The binder covers a largely helical surface of a YqcC-like domain-containing protein from Pseudoalteromonas, where aromatic and aliphatic side chains lie among a few charged ones, flanked by loops.

Target sequence: MDHPVWQLLDELEHTLREAELWQAKPVPAQALLSVQPFCCDTLRFEQWLQFVFIVKMRALIQSGAALPANMAIAPMAEVSFAQHPDYQALHSVLQRLDSVVSESAPC

The binder is a 125-residue nanobody, numbered sequentially along its chain, whose binding loops are CDR1, CDR2 and CDR3.

Starting sequence: EVQLLESGGGEVQPGGSLRLSCAASGFTFSSSWMSWYRQAPGKQREWVSTISHEGGTAYAESVKGRFTISRDNAKNTLYLQMSSLRAEDTAVYYCAKHNMLGLDSDDPDLFKVYWGQGTLVTVKP

Structure prediction before any mutation:
């Protein structure tokens, strides 16, 4: 996929895998079905990235739908990954995602 | 609907202190990630601090050791204690609520950050 956001999502997946934060075992389906404005009480931040954020963003790109505006997920990496040896790589890719997506979908 | 109302801004001398408050309603505050941002005149809005629903905190390098974010879940209120204030801290300060919705949500605001109206902090030169 040649979409700039798709390439950043691939980089995020790669970075999560290199950081040993990508899990092979699926989360329980009920953990994904929070209809309230939070999954943070059912998922850790890295699980939310893997099973919700990347999945949703890829689906939006594939359908040609508009991407969410006003996204700011990089600060959550400051809290969640501060002590992780790969936090710079994790924060950097999320910060770039926030920047690109928050300016509306690319052409 | 999400409502965020900041207060506690004002004028202060360099080296002074202020405490900002953000009254929150319209969502489950105790399970939300909350942040402070600021925007100086003519500049982009910049991140200041974040607090998780579990109380984990992080700060921008420019404010570490001087600002403290906290929350009172019984009062649905977010706080920013600012000390050792400097002229470069002059800005409108915004309370922010982060969305982290589930996979099955049809809400178009899946990852939206909700902003308050802001409160002005002026540190006199």
């Amino acid at each position: 996929m040649d979409h700039p956001v798709w390439q950043l999502l691939d980089e995020l997946e790669h970075t999560l895998r290199e950081a040993e934060l990508w899990q092979a075992k699926p989360v329980p389906a009920q953990a994904l079905l929070s209809v309230q404005p939070f999954c943070c009480d059912t998922l850790r931040f890295e699980q939310w990235l893997q099973f919700v954020f990347i999945v949703k963003m890829r689906a939006l790109i594939q359908s040609g739908a508009a991407l969410p505006a006003n996204m700011a997920i990089a600060p959550m990496a400051e809290v969640s990954f501060a002590q992780h040896p790969d936090y710079q790589a994790l924060h950097s890719v999320l910060q770039r995602l926030d920047s690109v997506v928050s300016e509306s979908a690319p052409c | 609907e999400v409502q965020l109302l900041e207060s506690g801004g004002g004028e202060v001398q360099p080296g002074g202190s202020l405490r900002l408050s953000c009254a929150a309603s319209g969502f489950t505050f105790s399970s939300s990630w909350m942040s402070w941002y600021r925007q100086a005149p003519g500049k982009q809005r910049e991140w200041v601090s974040t607090i998780s629903h579990e109380g984990g905190t992080a700060y921008a390098e420019s404010v570490k050791g001087r600002f403290t974010i906290s929350r009172d879940n019984a009062k649905n209120t977010l706080y920013l204690q600012m000390s050792s204030l400097r002229a470069e801290d002059t800005a409108v300060y915004y309370c922010a609520k982060h969305n982290m919705l589930g996979l099955d949500s049809d809400d178009p605001d899946l990852f939206k950050v909700y902003w308050g109206q802001g409160t002005l902090v002026t540190v006199k030169p």

Nothing here is measured in a lab: every structure and outcome is a computed prediction. Each candidate makes replacements in the reference, the best design so far. Replaced residues always belong to the binder.

## Candidate 1

We change T to R at position 50 and M to V at position 100. T50 rests on target V79, while M100 contacts target F45, W48 and M76 and shares a backbone hydrogen bond with C39. Does this weaken predicted binding?

Result: Yes, greatly, and no reliable binding pose emerges. Arginine may suit its nonpolar neighbour poorly, or valine may lack methionine's reach.

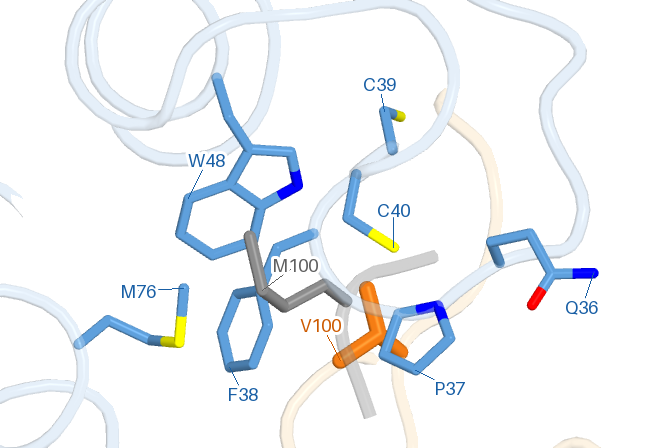
M to V at position 100, with the old side chain gray, the new one orange, and target residues including C39, W48 and M76 blue. Here and below, any dashes link polar atoms that lie close in one sampled model; the description keeps to bonds found in a majority of the models.

## Candidate 2

Next come G to F at position 56 and G to T at position 102. G56 grazes target V79, and G102 grazes target L32, S34, C39 and V52. Would this candidate be expected to bind less well than the reference?

Result: Yes, far less well, with no dependable placement on the target. Either glycine may provide space or backbone freedom that its replacement removes.

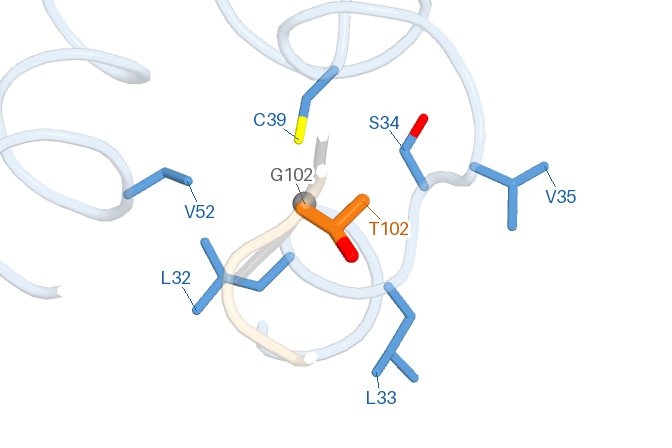
G to T at position 102, beside target L32, S34, C39 and V52.

## Candidate 3

Take K to M at position 97 and G to N at position 102. K97 has no consistent target contact, and G102 only light ones. Where does this candidate stand in predicted binding?

Result: About level with the reference, which stays. N102 still touches only lightly. Elsewhere the binder gains contacts with target Q36 and F38 but loses some with L32, W48 and M76, perhaps an even trade.

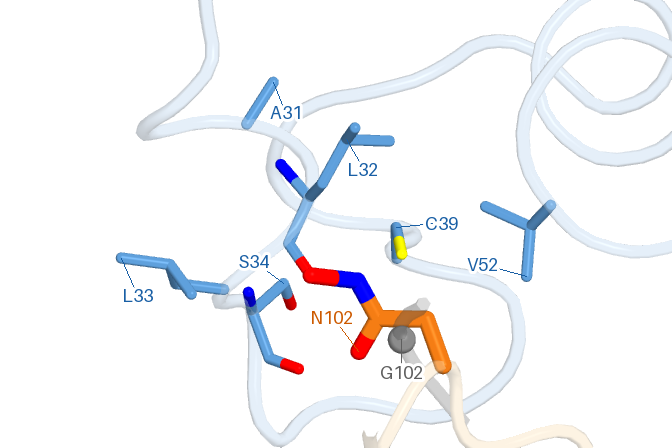
G to N at position 102, near target L32, L33, S34 and V52.

## Candidate 4

Consider S to L at position 31 and K to R at position 112. S31 lies against target F38, and K112 skims target A69 and N70. Can you tell whether this makes a weaker binder?

Result: Not weaker, just about equivalent in the prediction, so the reference stays. L31 meets target Q36, binder M100 picks up target F38, and R112 preserves lysine's charge and light contacts, which may explain the tolerance.

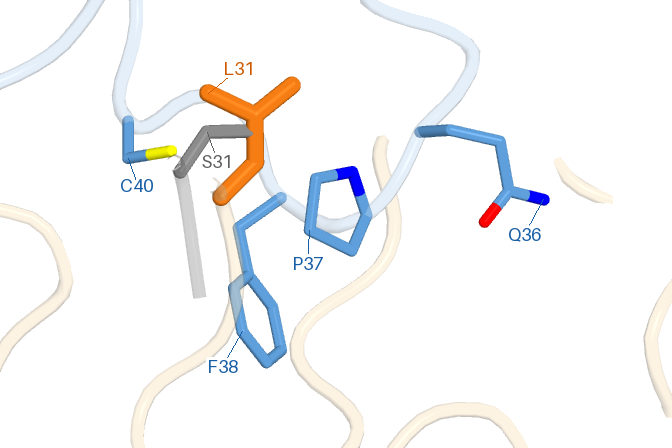
S to L at position 31, with target Q36, P37, F38 and C40.

## Candidate 5

Now try H to L at position 98 and L to Q at position 101. H98 contacts target A72 and M76 and hydrogen-bonds to A72's backbone. L101 touches target P37, and its backbone bonds to target W48. Is this candidate worse at binding?

Result: Yes, it is predicted to be far worse, with no convincing pose. Leucine cannot supply histidine's side-chain hydrogen bond, a plausible cause, though glutamine may contribute.

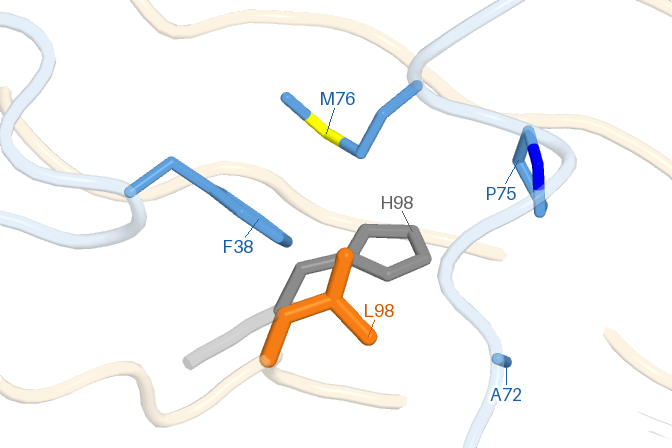
H to L at position 98, with target F38, A72, P75 and M76.

## Candidate 6

Suppose we change G to W at position 102 and D to V at position 104. G102 lightly brushes the target, and D104 sits against target L33. Would the complex be more or less stable?

Result: Much less stable in the prediction, and its arrangement is uncertain. Tryptophan may fit badly, or the loop may need aspartate's polarity.

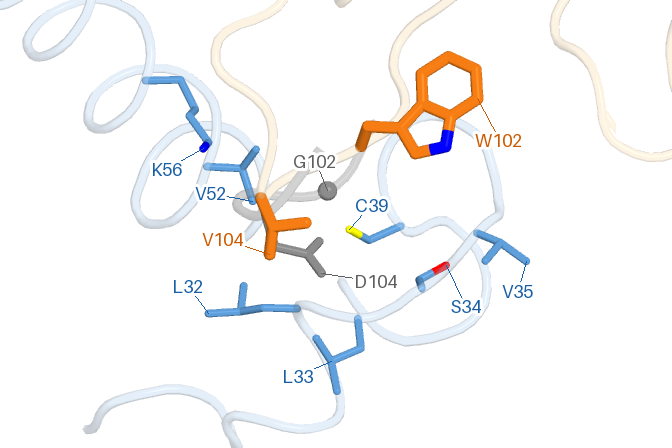
G to W at position 102 and D to V at position 104, near target L32, L33, S34 and K56.

## Candidate 7

Here we change W to R at position 33 and H to Y at position 98. W33 covers target M76 and V79, and H98 bonds to target A72. Does this weaken predicted binding?

Result: Yes, severely, leaving no trustworthy pose. Arginine brings charge to a nonpolar patch, and tyrosine may be too long to reproduce histidine's bond. Either could be responsible.

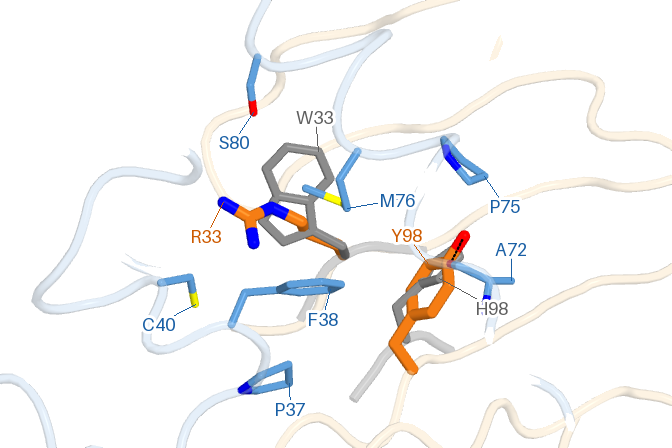
W to R at position 33 and H to Y at position 98, near target F38, A72 and M76.

## Candidate 8

The replacements are S to T at position 52 and S to N at position 105. S52 just reaches target V79, and the backbone of S105 bonds to target K56. Would this candidate bind less well?

Result: Yes, predicted binding is far poorer, with no reliable pose. The old contacts do not explain so large an effect from such modest changes.

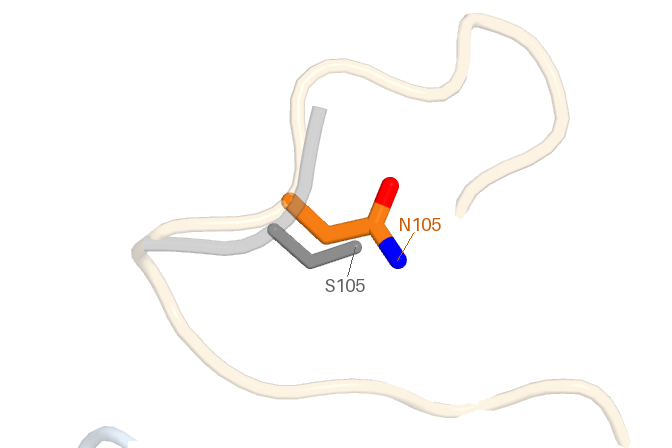
S to N at position 105, with no target residue close enough to be drawn.

## Candidate 9

We try T to S at position 50 and D to E at position 104. The old residues contact target V79 and L33, respectively. Where would you place this candidate in predicted binding?

Result: Far behind the reference, without a settled pose. One replacement removes a methyl group and the other adds a methylene, suggesting that exact shape matters at one or both sites.

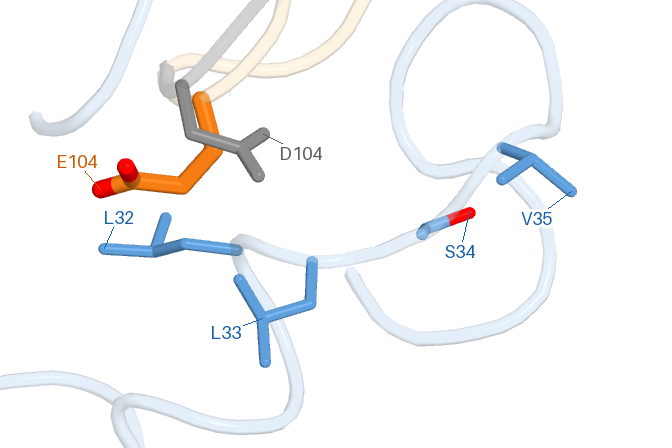
D to E at position 104, beside target L32, L33, S34 and V35.

## Candidate 10

Take S to F at position 31 and L to G at position 101. S31 contacts target F38, while L101 touches target P37 and bonds through its backbone to W48. Might this make a weaker binder?

Result: Not weaker; predicted to be stronger, in fact, and both replacements enter the reference. F31 only brushes target C40 and D41, and G101 keeps the backbone bond. Glycine may let the loop relax, but the contacts show no clear source for the gain.

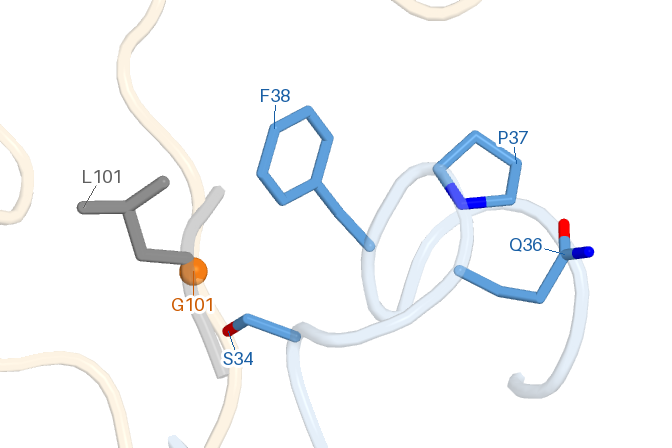
L to G at position 101, with target S34, Q36, P37 and F38.

## Candidate 11

Next are D to G at position 104 and L to I at position 110. D104 rests on target L33, and L110 on target K56. Is predicted binding worse than the reference's?

Result: Yes, worse. G104 gains a backbone bond with target L32 and I110 still meets target K56, but binder L103 and S105 lose their backbone bonds to that lysine, which may account for the decline.

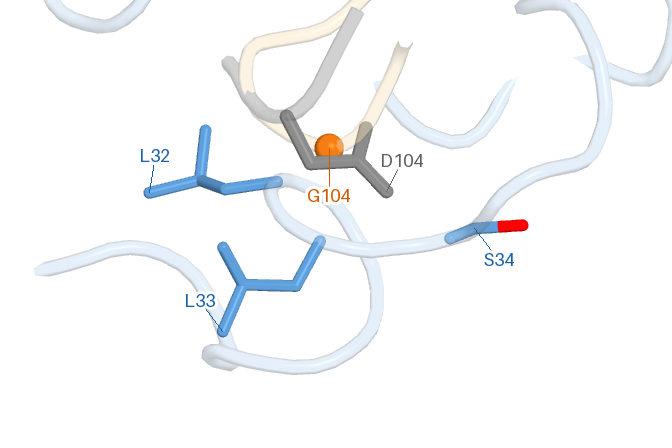
D to G at position 104, beside target L32, L33 and S34.

## Candidate 12

Suppose we change G to Y at position 102 and S to D at position 105. G102 skims target L32, S34, C39, V52 and K56, and the backbone of S105 bonds to that same K56. Would the modelled complex be more or less stable?

Result: More stable, and this becomes the reference. Y102 lies against target L32, L33 and S34, D105 keeps the backbone bond, and binder M100 gains one to target W48. Added packing or negative charge near the lysine could help. Evidently position 102 can accept some large side chains.

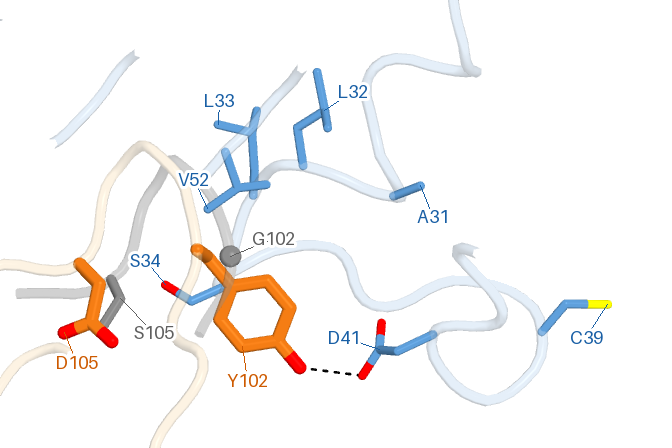
G to Y at position 102 and S to D at position 105, near target L32, L33 and S34.

## Candidate 13

Consider S to F at position 52 and L to F at position 103. S52 grazes target V79. L103 nestles against target L32, V55 and K56, with backbone bonds to L32 and K56. Does this weaken predicted binding?

Result: Yes, drastically, and no credible pose remains. A rigid ring may not fit leucine's niche, although position 52 is also suspect, having changed in candidate 8 too.

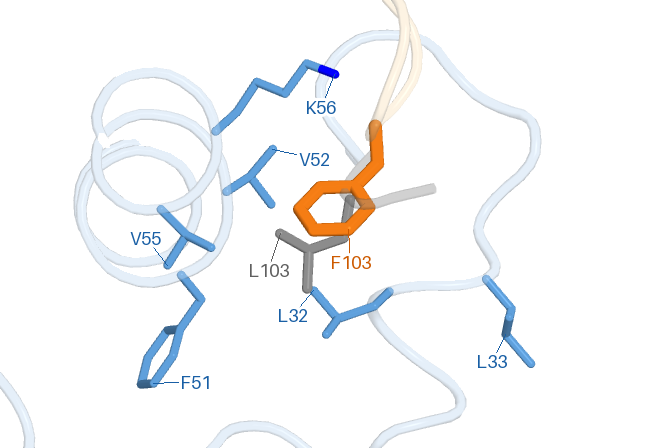
L to F at position 103, among target L32, V52, V55 and K56.

## Candidate 14

Now we change Y to G at position 102 and K to G at position 112. Y102 contacts target L32, L33 and S34, while K112 brushes target A69 and N70. Would this candidate bind less well?

Result: No, it is predicted to bind better and becomes the reference. Both glycines touch lightly. Binder F111 gains a backbone bond with target A72 but leaves P68, and binder V113 loses its hold on target N70 and A72. Binder L103 and D105 gain packing on target V52 and S34, respectively. Added flexibility may let CDR3 reseat itself.

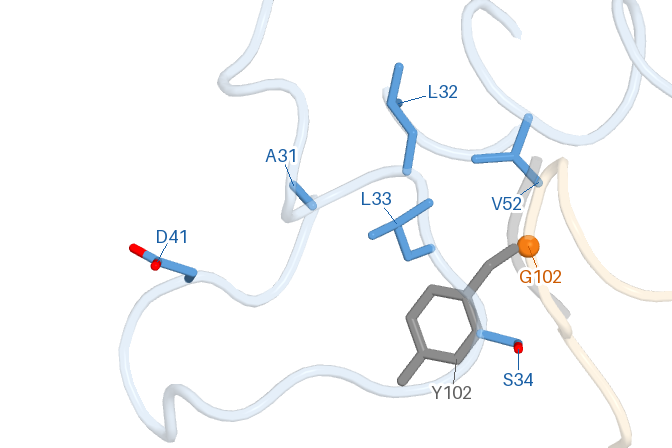
Y to G at position 102, near target L32, L33, S34 and V52.

## Candidate 15

Try D to N at position 104 and F to M at position 111. D104 now contacts target L33 and hydrogen-bonds to S34. F111 sits among target W48, F53, K56, M57 and M71. Where does this candidate stand in predicted binding?

Result: Far behind the reference. M111 keeps most of the packing and the backbone bond to target A72, but N104 loses the bonds to S34, and binder D106 loses a salt bridge with target K56. The disrupted polar network, the missing aromatic ring, or both may be responsible.

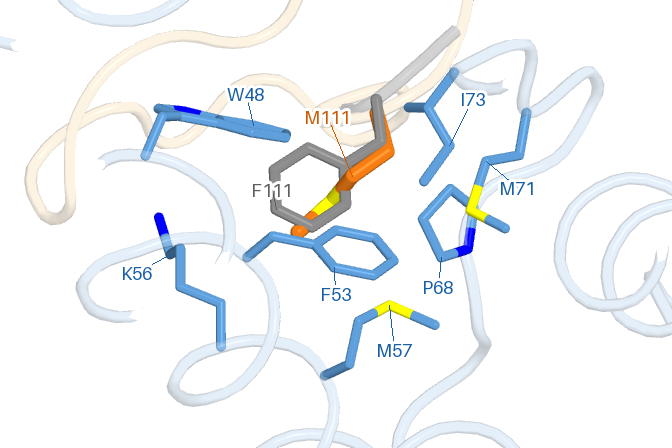
F to M at position 111, among target W48, F53, M57 and M71.

## Candidate 16

Take A to M at position 58 and G to Y at position 101. A58 lies against target E78 and V79, and G101 grazes target L33, S34, W48 and V52. Would you say this makes a weaker binder?

Result: Yes, a much weaker one by prediction, with no dependable pose. Either larger side chain could crowd the interface, though position 101 does accommodate leucine in the starting design.

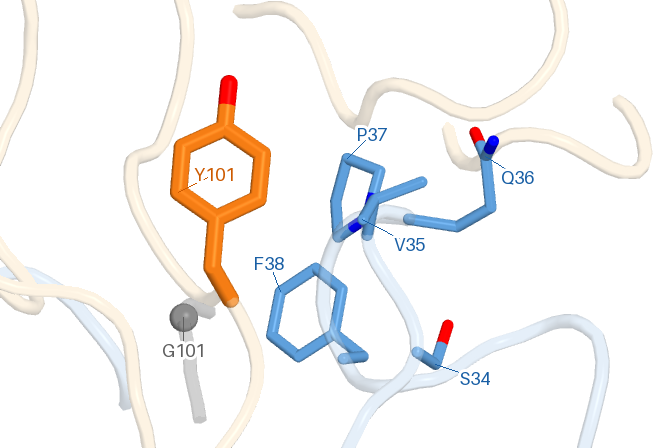
G to Y at position 101, beside target S34, Q36, P37 and F38.

## What the target wants

Candidate 14 is the best design, predicted to bind far better than the start. It carries S to F at position 31, L to G at position 101, S to D at position 105 and K to G at position 112.

Final sequence: EVQLLESGGGEVQPGGSLRLSCAASGFTFSFSWMSWYRQAPGKQREWVSTISHEGGTAYAESVKGRFTISRDNAKNTLYLQMSSLRAEDTAVYYCAKHNMGGLDDDDPDLFGVYWGQGTLVTVKP

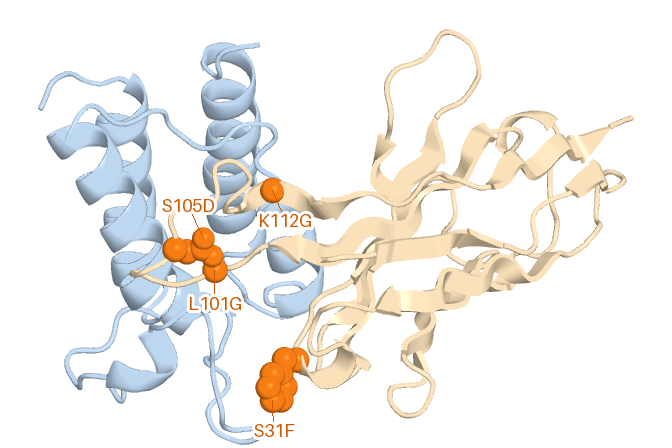
The final complex, with the target pale blue, the binder pale orange and side chains that differ from the start as orange spheres.

The predictions favor hydrophobic coverage of the target's helices. Binder W33, W47, T50 and A58 cover the region around target P75 to V79. Binder M100 reaches target W48 and M76, L103 fits against target L32, V52 and V55, and F111 meets the cluster around target F53. On a neighbouring loop, target F38 and C39 end up against binder F31.

They also favor specific polar partners: histidine at binder position 98 for the backbone of target A72, aspartate at 104 for target S34, and an acidic stretch through 106 that offers target K56 backbone bonds and a salt bridge. Glycines at 101, 102 and 112 suit the best design, although 102 and 112 tolerate alternatives.

Because replacements come in pairs, individual blame remains uncertain. Still, the predictions favor keeping charge away from the nonpolar patch at target M76 and V79, avoiding extra bulk at binder positions 52, 56, 58 and 103, and preserving H98 and D104, since every candidate that replaces either falls behind.